The target is the addiction module toxin RelE from Bacteroidota, or possibly one domain of it: MRIISVKKFKDFSCGHPDSGRQLNLLVNYLKIENFENLNRVKNFFPYCSILKNNRVVLNICGNKYRAVLKFNFEMHICYVKFIDTHAEYDKINANTI

The starting binder is a nanobody of 118 residues: QVKLEESGGGLVQAGGSLRLSCAASGSTYTIHLMGWFRQAPGKEREFVADIILIRNKIYYADSVKGRFTIYRDNYKNTVYLQMNSLKPEDTAVYYCNALTLRLNREYWGQGTQVTVSS

The predicted pose of the binder on its target:
């Protein structure tokens, strides 16, 4: 998948160094994996939440952080819509961001 | 569950070499990253090296670049740390670490002592 944008993860890692290893790992796997649909994403991340508009919510560093990814499977693109703490995630609508 | 078992630590003179091994057992198919950390007395645990198992992408701490080499044996679920040109400041307990991206979990070994005499 093409990731738009890895910069969001890098910027967050700078402010939250404990997230760096897991976010870097996630980026490396997202770049190589060829997800055809949401079912393939769910098979790879069994504990993820599937939302409307091809969105997926991942936990990062246990329950400490949330990432929201939006997939365009036809274009092979993964958008990084959100990365922040659990508390900040509770303030947004993950279906629309 | 994943279990990690380190081996290969010991006493060595400055300029010498050691090879550490970390064997993973249990649900090893869930492991996406293996790596090494170390902790000297009175200091915080510090990163040494990582290997991301997809395409073997490798990262080193600046303090060990050119002296340490991480590599793996896919058939034995084992990761190695070859430590060359050892210095007294490399003296620490070395810990194996594994991350599971699918399960969002982190695992630690028990540690192996490396002592470098001057």
């Amino acid at each position: 998948m093409r990731i738009i944008s890895v910069k969001k993860f890098k910027d967050f890692s700078c402010g939250h160094p404990d997230s760096g290893r897991q976010l870097n790992l996630l980026v490396n796997y997202l770049k190589i994996e060829n997800f055809e649909n949401l079912n393939r994403v769910k098979n790879f991340f069994p504990y993820c939440s599937i939302l409307k508009n091809n969105r997926v919510v991942l936990n990062i560093c246990g329950n400490k952080y949330r990432a929201v990814l939006k997939f365009n499977f036809e274009m092979h693109i993964c958008y990084v819509k959100f990365i922040d703490t659990h508390a900040e995630y509770d303030k947004i609508n993950a279906n629309t961001i | 569950q994943v279990k990690l078992e380190e081996s290969g630590g010991g006493l060595v003179q400055a300029g010498g070499s050691l090879r550490l091994s970390c064997a993973a057992s249990g649900s090893t198919y869930t492991i996406h990253l293996m790596g090494w950390f170390r902790q000297a007395p009175g200091k915080e645990r510090e990163f040494v090296a990582d290997i991301i198992l997809i395409r073997n992408k490798i990262y080193y701490a600046d303090s060990v670049k050119g002296r340490f080499t991480i590599y793996r044996d896919n058939y034995k679920n084992t990761v190695y740390l070859q430590m060359n040109s050892l210095k007294p400041e490399d003296t620490a307990v070395y810990y194996c670490n594994a991350l599971t991206l699918r399960l969002n979990r982190e695992y630690w070994g028990q540690g192996t002592q490396v002592t470098v005499s001057s």

The site centres on a helical stretch of the target that presents Arg21, Gln22, Asn24, Leu25, Leu26, Asn28, Tyr29 and Ile32. Beside it lie target residues Phe44 to Tyr47 and Asn59 to Gly62. The nanobody reaches this surface with all three CDR loops and the framework residue Phe37. Numbering runs sequentially along each chain and follows no antibody scheme.

All structures and binding effects here are computed, not measured. Each mutant is built from the reference, meaning the best design so far, and compared with it. The starting binder is the first reference.

The first mutant combines Tyr59 to Phe with Leu99 to Asp, and predicted binding goes sharply down. In the reference, Tyr59 of CDR2 hydrogen-bonds to the target's Asn24, while Leu99 of CDR3 rests against the target's Arg21 and Leu25. The mutant has no reliable modelled pose. A carboxylate beside a leucine may be costly, even with an arginine nearby, but this pair alone cannot separate that effect from the missing hydroxyl.

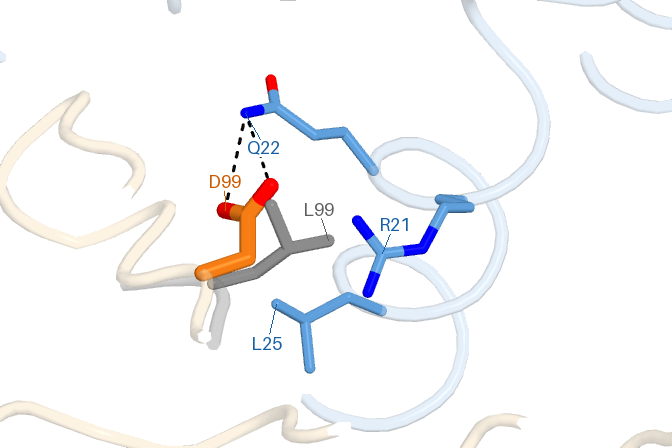
Leu99 to Asp near target Arg21, Gln22 and Leu25, with the old side chain gray, the new one orange and the target's residues blue. Each close-up shows one of several predicted models, with close polar atoms joined by dashes; the text counts only contacts that most of the models share.

Next come Ile54 to Asp and Lys57 to Thr in CDR2, and the computed consequence is a large loss in complex formation. Ile54 lies against the target's Tyr29 and Ile32 and hydrogen-bonds to Tyr29 through its own backbone, whereas Lys57 only grazes the target's Asn28. The mutant cannot be placed with confidence. Position 54 is the likelier cause, since it has much more contact to lose.

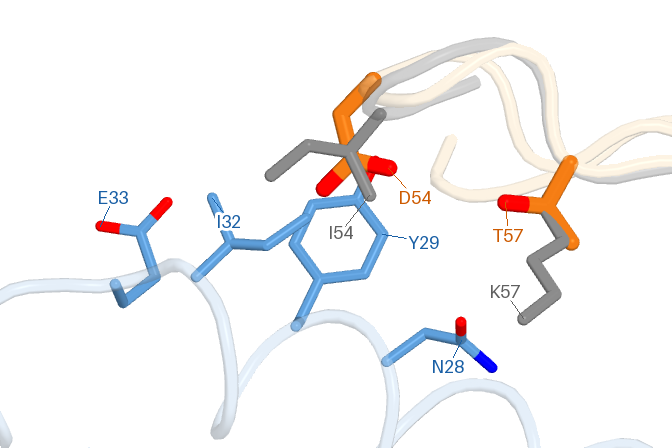
Ile54 to Asp and Lys57 to Thr, laid onto the reference pose near target Asn28, Tyr29, Ile32 and Glu33.

Changing Leu101 to Asn is expected to leave the nanobody a far weaker binder. This CDR3 leucine sits among the target's Leu25, Leu26, Tyr29 and Phe45, and with asparagine no dependable complex emerges. The two side chains are similar in size, so the likely problem is polarity: an amide gives up its hydrogen bonds to water and finds few replacements in a hydrophobic patch.

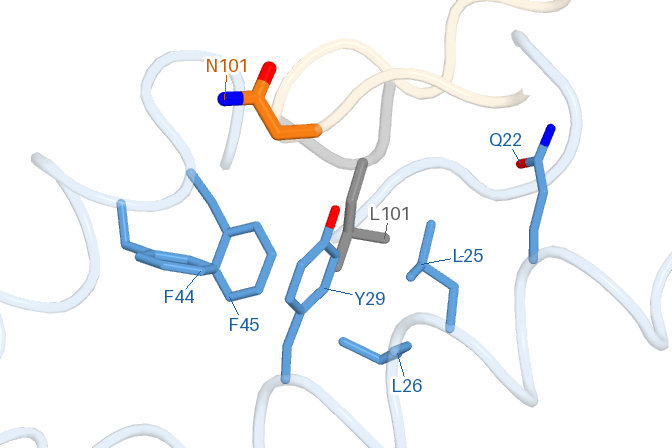
Leu101 to Asn, with target Gln22, Leu25, Leu26, Tyr29, Phe44 and Phe45.

With Tyr59 to Phe alone, predicted binding moves in neither direction. The hydrogen bond to the target's Asn24 disappears and the ring only brushes that residue, while the binder's Lys57 gains a hydrogen bond to the target's Asn28. The hydroxyl thus appears dispensable, which points to Leu99 to Asp as the main trouble in the first mutant.

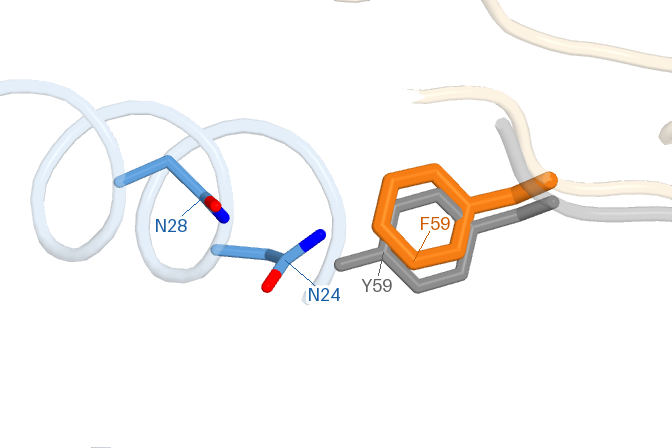
Tyr59 to Phe, with target Asn24 and Asn28.

For Leu101 to Asp, the modelled result is a large loss of binding. The leucine's contacts with the target's Leu25, Leu26, Tyr29 and Phe45 give way to an unresolved pose. Burying a charge generally costs even more than burying an amide, and both mutants suggest that this patch needs a nonpolar partner.

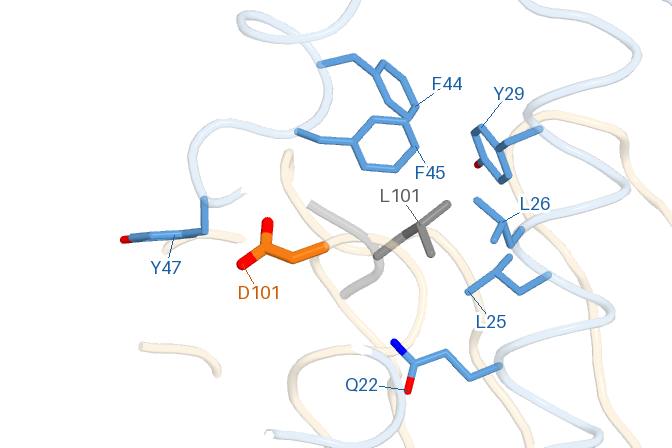
Leu101 to Asp, laid onto the reference pose among target Leu25, Leu26, Tyr29 and Phe45.

Making Asp50 to Val together with Arg102 to Asn should, by prediction, give a much weaker binder. Asp50 in CDR2 forms a salt bridge with the target's Arg21. Arg102 in CDR3 hydrogen-bonds to the target backbone at Asn43 and Phe44 and leans on Phe44 and Pro46. No trustworthy pose remains. Valine cannot pair with a charge and asparagine lacks arginine's reach, so either mutation could be responsible.

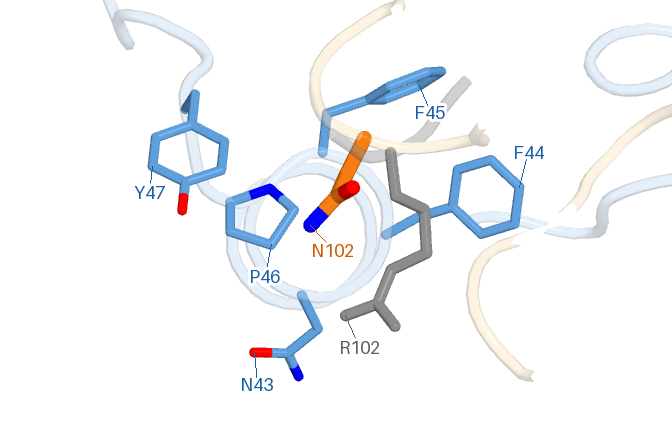
Arg102 to Asn, laid onto the reference pose beside target Asn43 through Tyr47.

Tyr59 to Asn leaves computed binding about level. The short amide keeps no steady contact with the target, so the bond to its Asn24 is gone, and the binder's Ile52 also loses its packing against the target's Tyr29. Apparently neither the hydroxyl nor the ring at position 59 is essential.

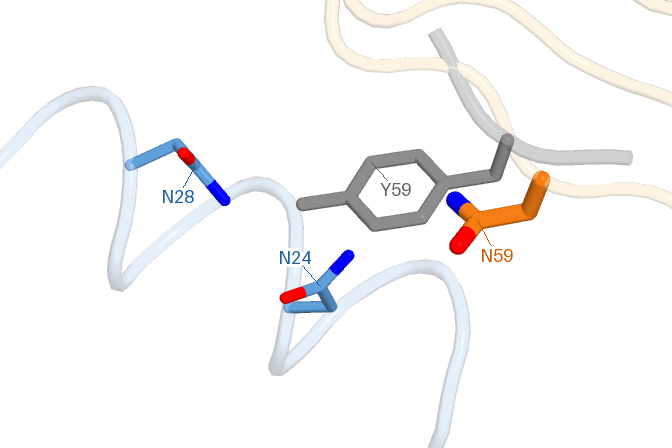
Tyr59 to Asn, with target Asn24 and Asn28.

Asn97 to Asp with Leu99 to Asn, both in CDR3, brings a predicted loss in complex formation. At position 97, a hydrogen bond to the target's Arg21 becomes a salt bridge. At position 99, packing on the target's Arg21 and Leu25 is traded for a hydrogen bond to its Gln22. The new polar contacts may not repay the lost nonpolar cover, though the two mutations are not separated.

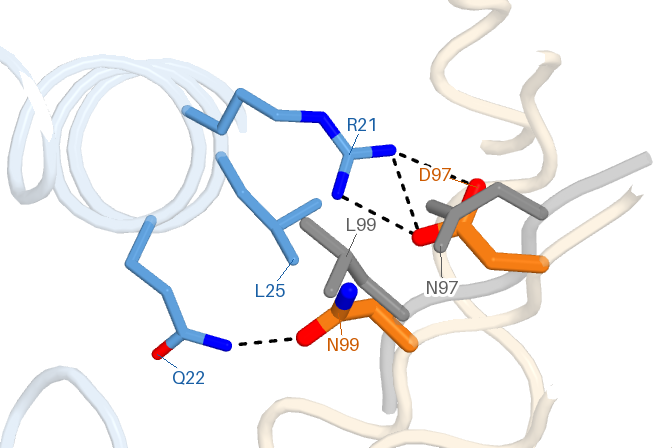
Leu99 to Asn and Asn97 to Asp, with target Arg21, Gln22 and Leu25.

Introducing Leu33 to Asn and Arg55 to Leu makes for a far weaker binder in the model. Leu33 of CDR1 normally touches the target's Leu25, and Arg55 of CDR2 lies along its Ile32. The mutant finds no convincing placement. Leucine could in principle still pack on an isoleucine, so suspicion falls more on the polar residue at position 33.

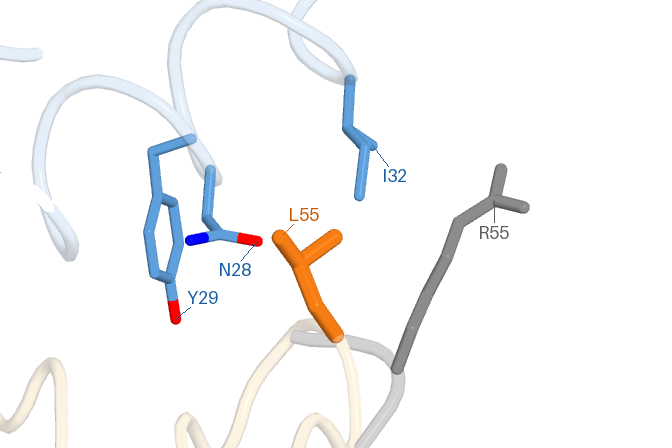
Arg55 to Leu, laid onto the reference pose near target Asn28, Tyr29 and Ile32.

With His32 to Asn and Arg102 to Ala, predicted binding goes up. In CDR1, Asn32 keeps the histidine's packing on the target's Leu25 and Tyr29 and adds two hydrogen bonds to Tyr29, one from its own backbone. Ala102 gives up the arginine's bonds to the target backbone and only skims Phe44, Pro46 and Tyr47 there. The binder's Leu101 also loses its packing on target Phe45, as does Leu103 on target Tyr47.

A better fit around Tyr29 plausibly outweighs these losses, although neither mutation is tested alone. Arg102 is evidently not required in this setting, which casts more suspicion on the earlier Asp50 to Val. Both mutations are carried into the new reference.

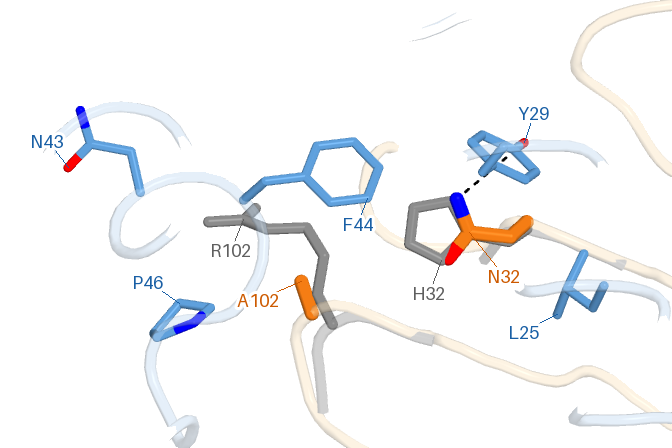
Arg102 to Ala and His32 to Asn, with target Leu25, Tyr29, Asn43, Phe44 and Pro46.

Leu33 to Arg has a steep loss of binding as its computed consequence. The leucine's contact with the target's Leu25 is replaced by an uncertain pose. A long, positive side chain probably suits neither that hydrophobic neighbour nor the target's nearby Arg21.

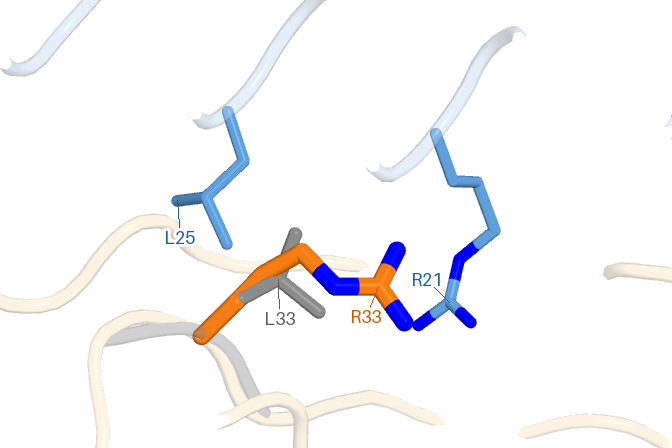
Leu33 to Arg, laid onto the reference pose near target Arg21 and Leu25.

Swapping Leu33 to Lys and Ala102 to Arg is expected to weaken the binder greatly. The lysine displaces a partner of the target's Leu25, the arginine returns where alanine lightly touches target Phe44, Pro46 and Tyr47, and the complex is no longer well defined. Since the starting design accommodates Arg102, lysine is the likelier cause. Every polar replacement of Leu33 so far belongs to a mutant that fares badly.

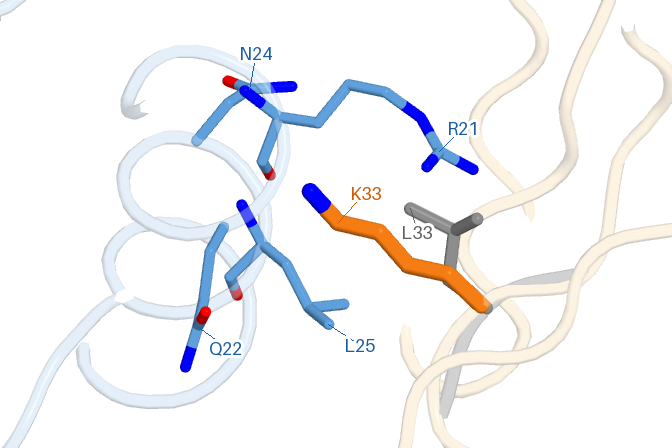
Leu33 to Lys, laid onto the reference pose near target Arg21, Gln22, Asn24 and Leu25.

For Ile54 to Trp with Asn104 to His, modelled binding falls steeply. Ile54 fits against the target's Tyr29 and Ile32. Asn104 of CDR3 rests on the target's Asn59 and hydrogen-bonds to its Gln22 and the backbone of its Gly62. The mutant yields no credible pose. Tryptophan may be too bulky despite being hydrophobic, or histidine may miss the amide's bonding geometry.

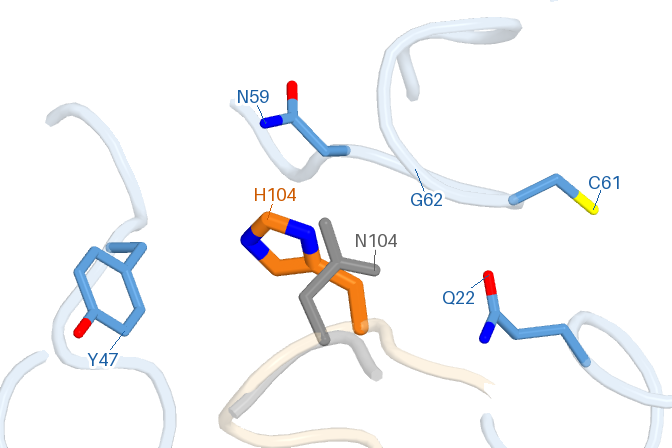
Asn104 to His, with target Gln22, Tyr47, Asn59, Cys61 and Gly62.

Leu103 to Arg makes no appreciable difference to predicted complex formation. Old and new side chains at this CDR3 position both make only glancing contact with the target's Tyr47. The charge can presumably stay in water, unlike one placed against the target's Leu25. The reference keeps its leucine.

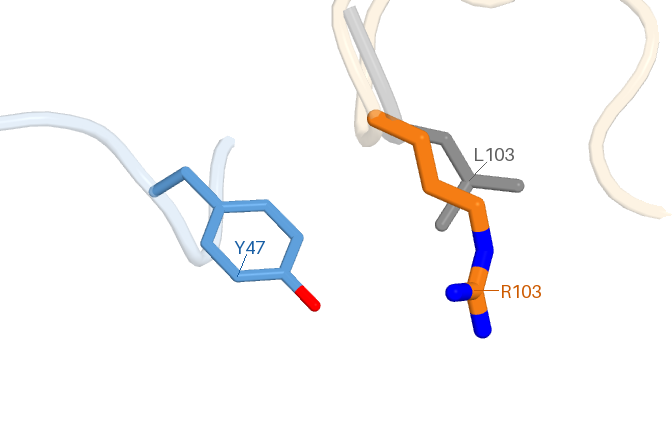
Leu103 to Arg, with target Tyr47.

Changing Leu53 to His in CDR2 is expected to give about an equally good binder. Either residue just grazes the target's Tyr29, so there seems to be little packing to lose or gain. This mutation is not kept either.

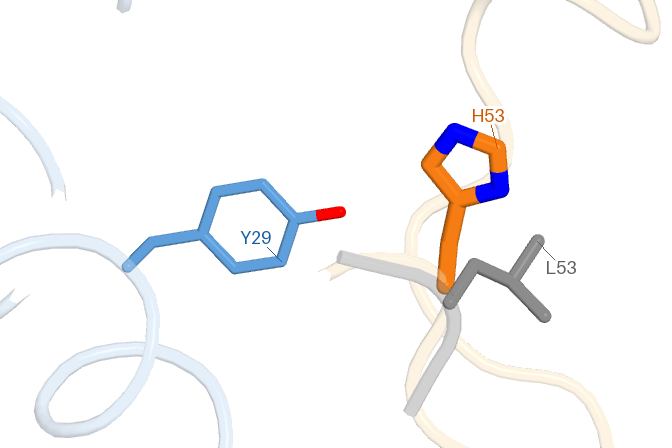
Leu53 to His, with target Tyr29.

With Arg55 to Asn, computed binding moves upward. Asparagine retains the contact with the target's Ile32 and adds a hydrogen bond to its Asn28. Amides can both donate and accept hydrogen bonds, and a short one has less flexibility to surrender on binding than arginine, which may explain the gain. This single mutation joins the reference.

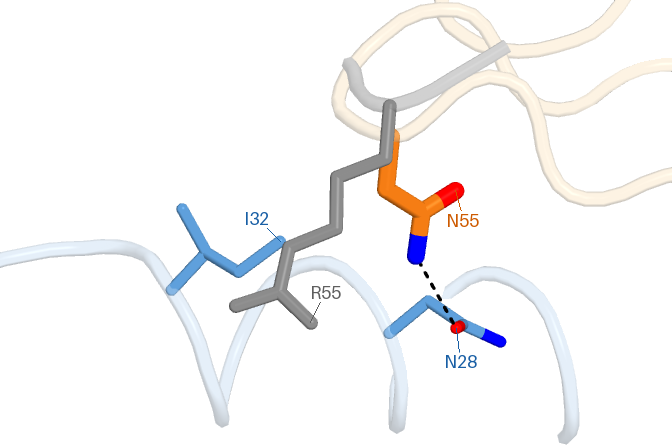
Arg55 to Asn, with target Asn28 and Ile32.

Ile52 to Val with Tyr59 to Leu results in a predicted loss of binding. Valine, one carbon shorter, still meets the target's Leu25 and Asn28 but no longer reaches its Tyr29. Leu59 drops the bond to the target's Asn24 and makes no lasting contact. The earlier tolerance at position 59 points toward the valine. However, Tyr59 to Asn loses the same Tyr29 contact without penalty, so the contacts do not fully explain this result.

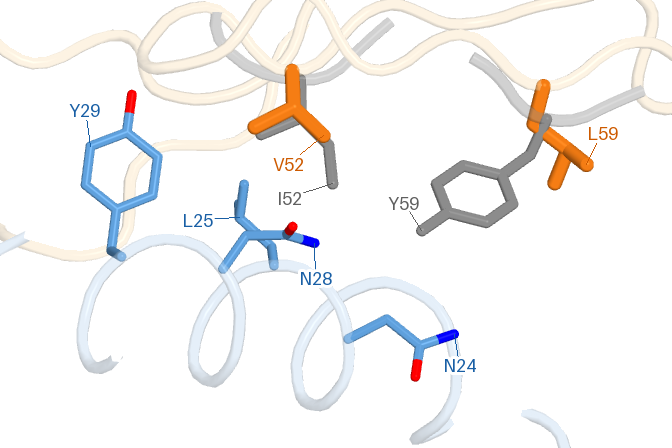
Ile52 to Val and Tyr59 to Leu, with target Asn24, Leu25, Asn28 and Tyr29.

Putting in Asn32 to Glu and Leu101 to Glu leaves a far weaker binder, according to the prediction. In the reference, both residues pack on the target's Leu25 and Tyr29, with Asn32 also hydrogen-bonding to Tyr29 and Leu101 reaching target Leu26. With two carboxylates facing this patch, no firm pose is found. The earlier mutants at position 101 suggest that its glutamate could suffice, so position 32 cannot be judged separately.

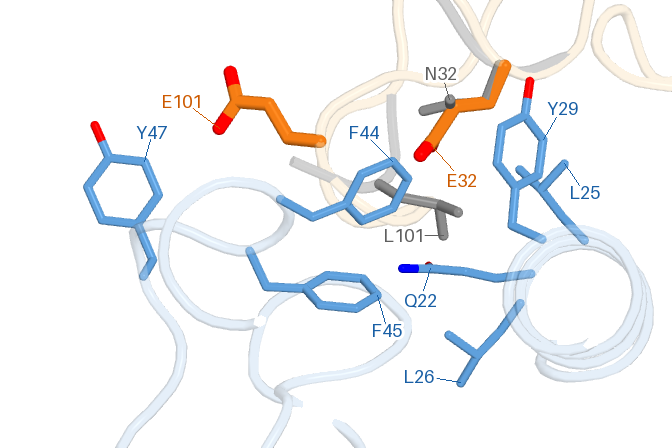
Leu101 to Glu and Asn32 to Glu, laid onto the reference pose near target Leu25, Leu26 and Tyr29.

Leu99 to Met with Thr100 to Ser sends predicted binding up. Methionine preserves the packing on the target's Arg21 and Leu25 and extends it to Gln22, while neither threonine nor serine at position 100 holds a contact with the target. The binder's Asn104 also gains a hydrogen bond to the backbone of target Cys61. A longer, flexible, nonpolar side chain plausibly fills this spot better, though serine might help indirectly by shaping CDR3. Both mutations are kept.

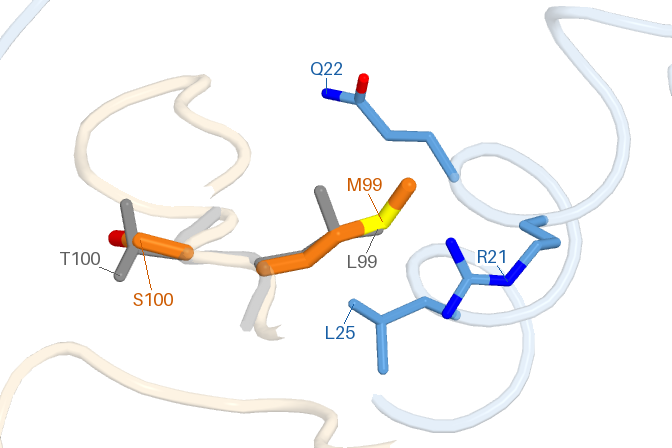
Leu99 to Met and Thr100 to Ser, with target Arg21, Gln22 and Leu25.

That mutant is the best design overall, with a confidently modelled interface and far better predicted binding than the start. It carries His32 to Asn, Arg55 to Asn, Leu99 to Met, Thr100 to Ser and Arg102 to Ala.

Its sequence is: QVKLEESGGGLVQAGGSLRLSCAASGSTYTINLMGWFRQAPGKEREFVADIILINNKIYYADSVKGRFTIYRDNYKNTVYLQMNSLKPEDTAVYYCNAMSLALNREYWGQGTQVTVSS

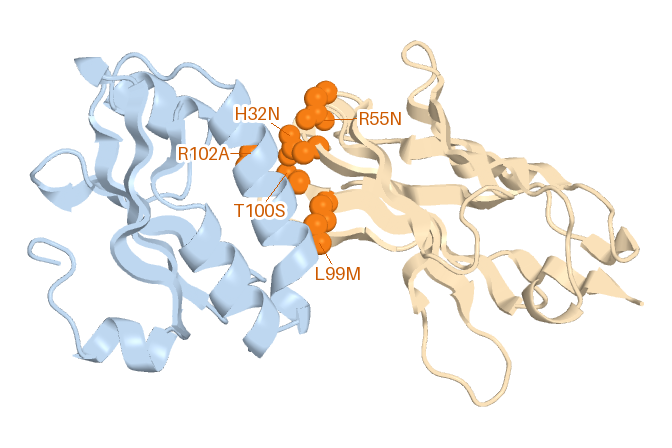
The whole final complex, with the target pale blue, the binder pale orange and the side chains that differ from the start as orange spheres.

The predictions favor a binder that covers the target's Leu25, Leu26, Tyr29 and Ile32 with medium-sized nonpolar side chains: leucine at binder positions 33 and 101, isoleucine at 52 and 54, and methionine at 99. Around this core they favor short amides, with binder Asn32 bonding to target Tyr29, Asn55 to target Asn28, and Asn104 to target Gln22 and the backbone at Cys61 and Gly62. The target's Arg21 is held by the binder's Asp50 and Glu106 through salt bridges, by Asn97 through a hydrogen bond and by Phe37 through packing, though none of these is tested alone.

Binder positions 53, 59 and 103 appear tolerant, and alanine can serve at 102. The predictions argue most clearly against polar or charged side chains at 33 and 101, and also at 99. More tentatively, they disfavor charge or great bulk at 54, a shorter residue at 52, and removal of the acid at 50.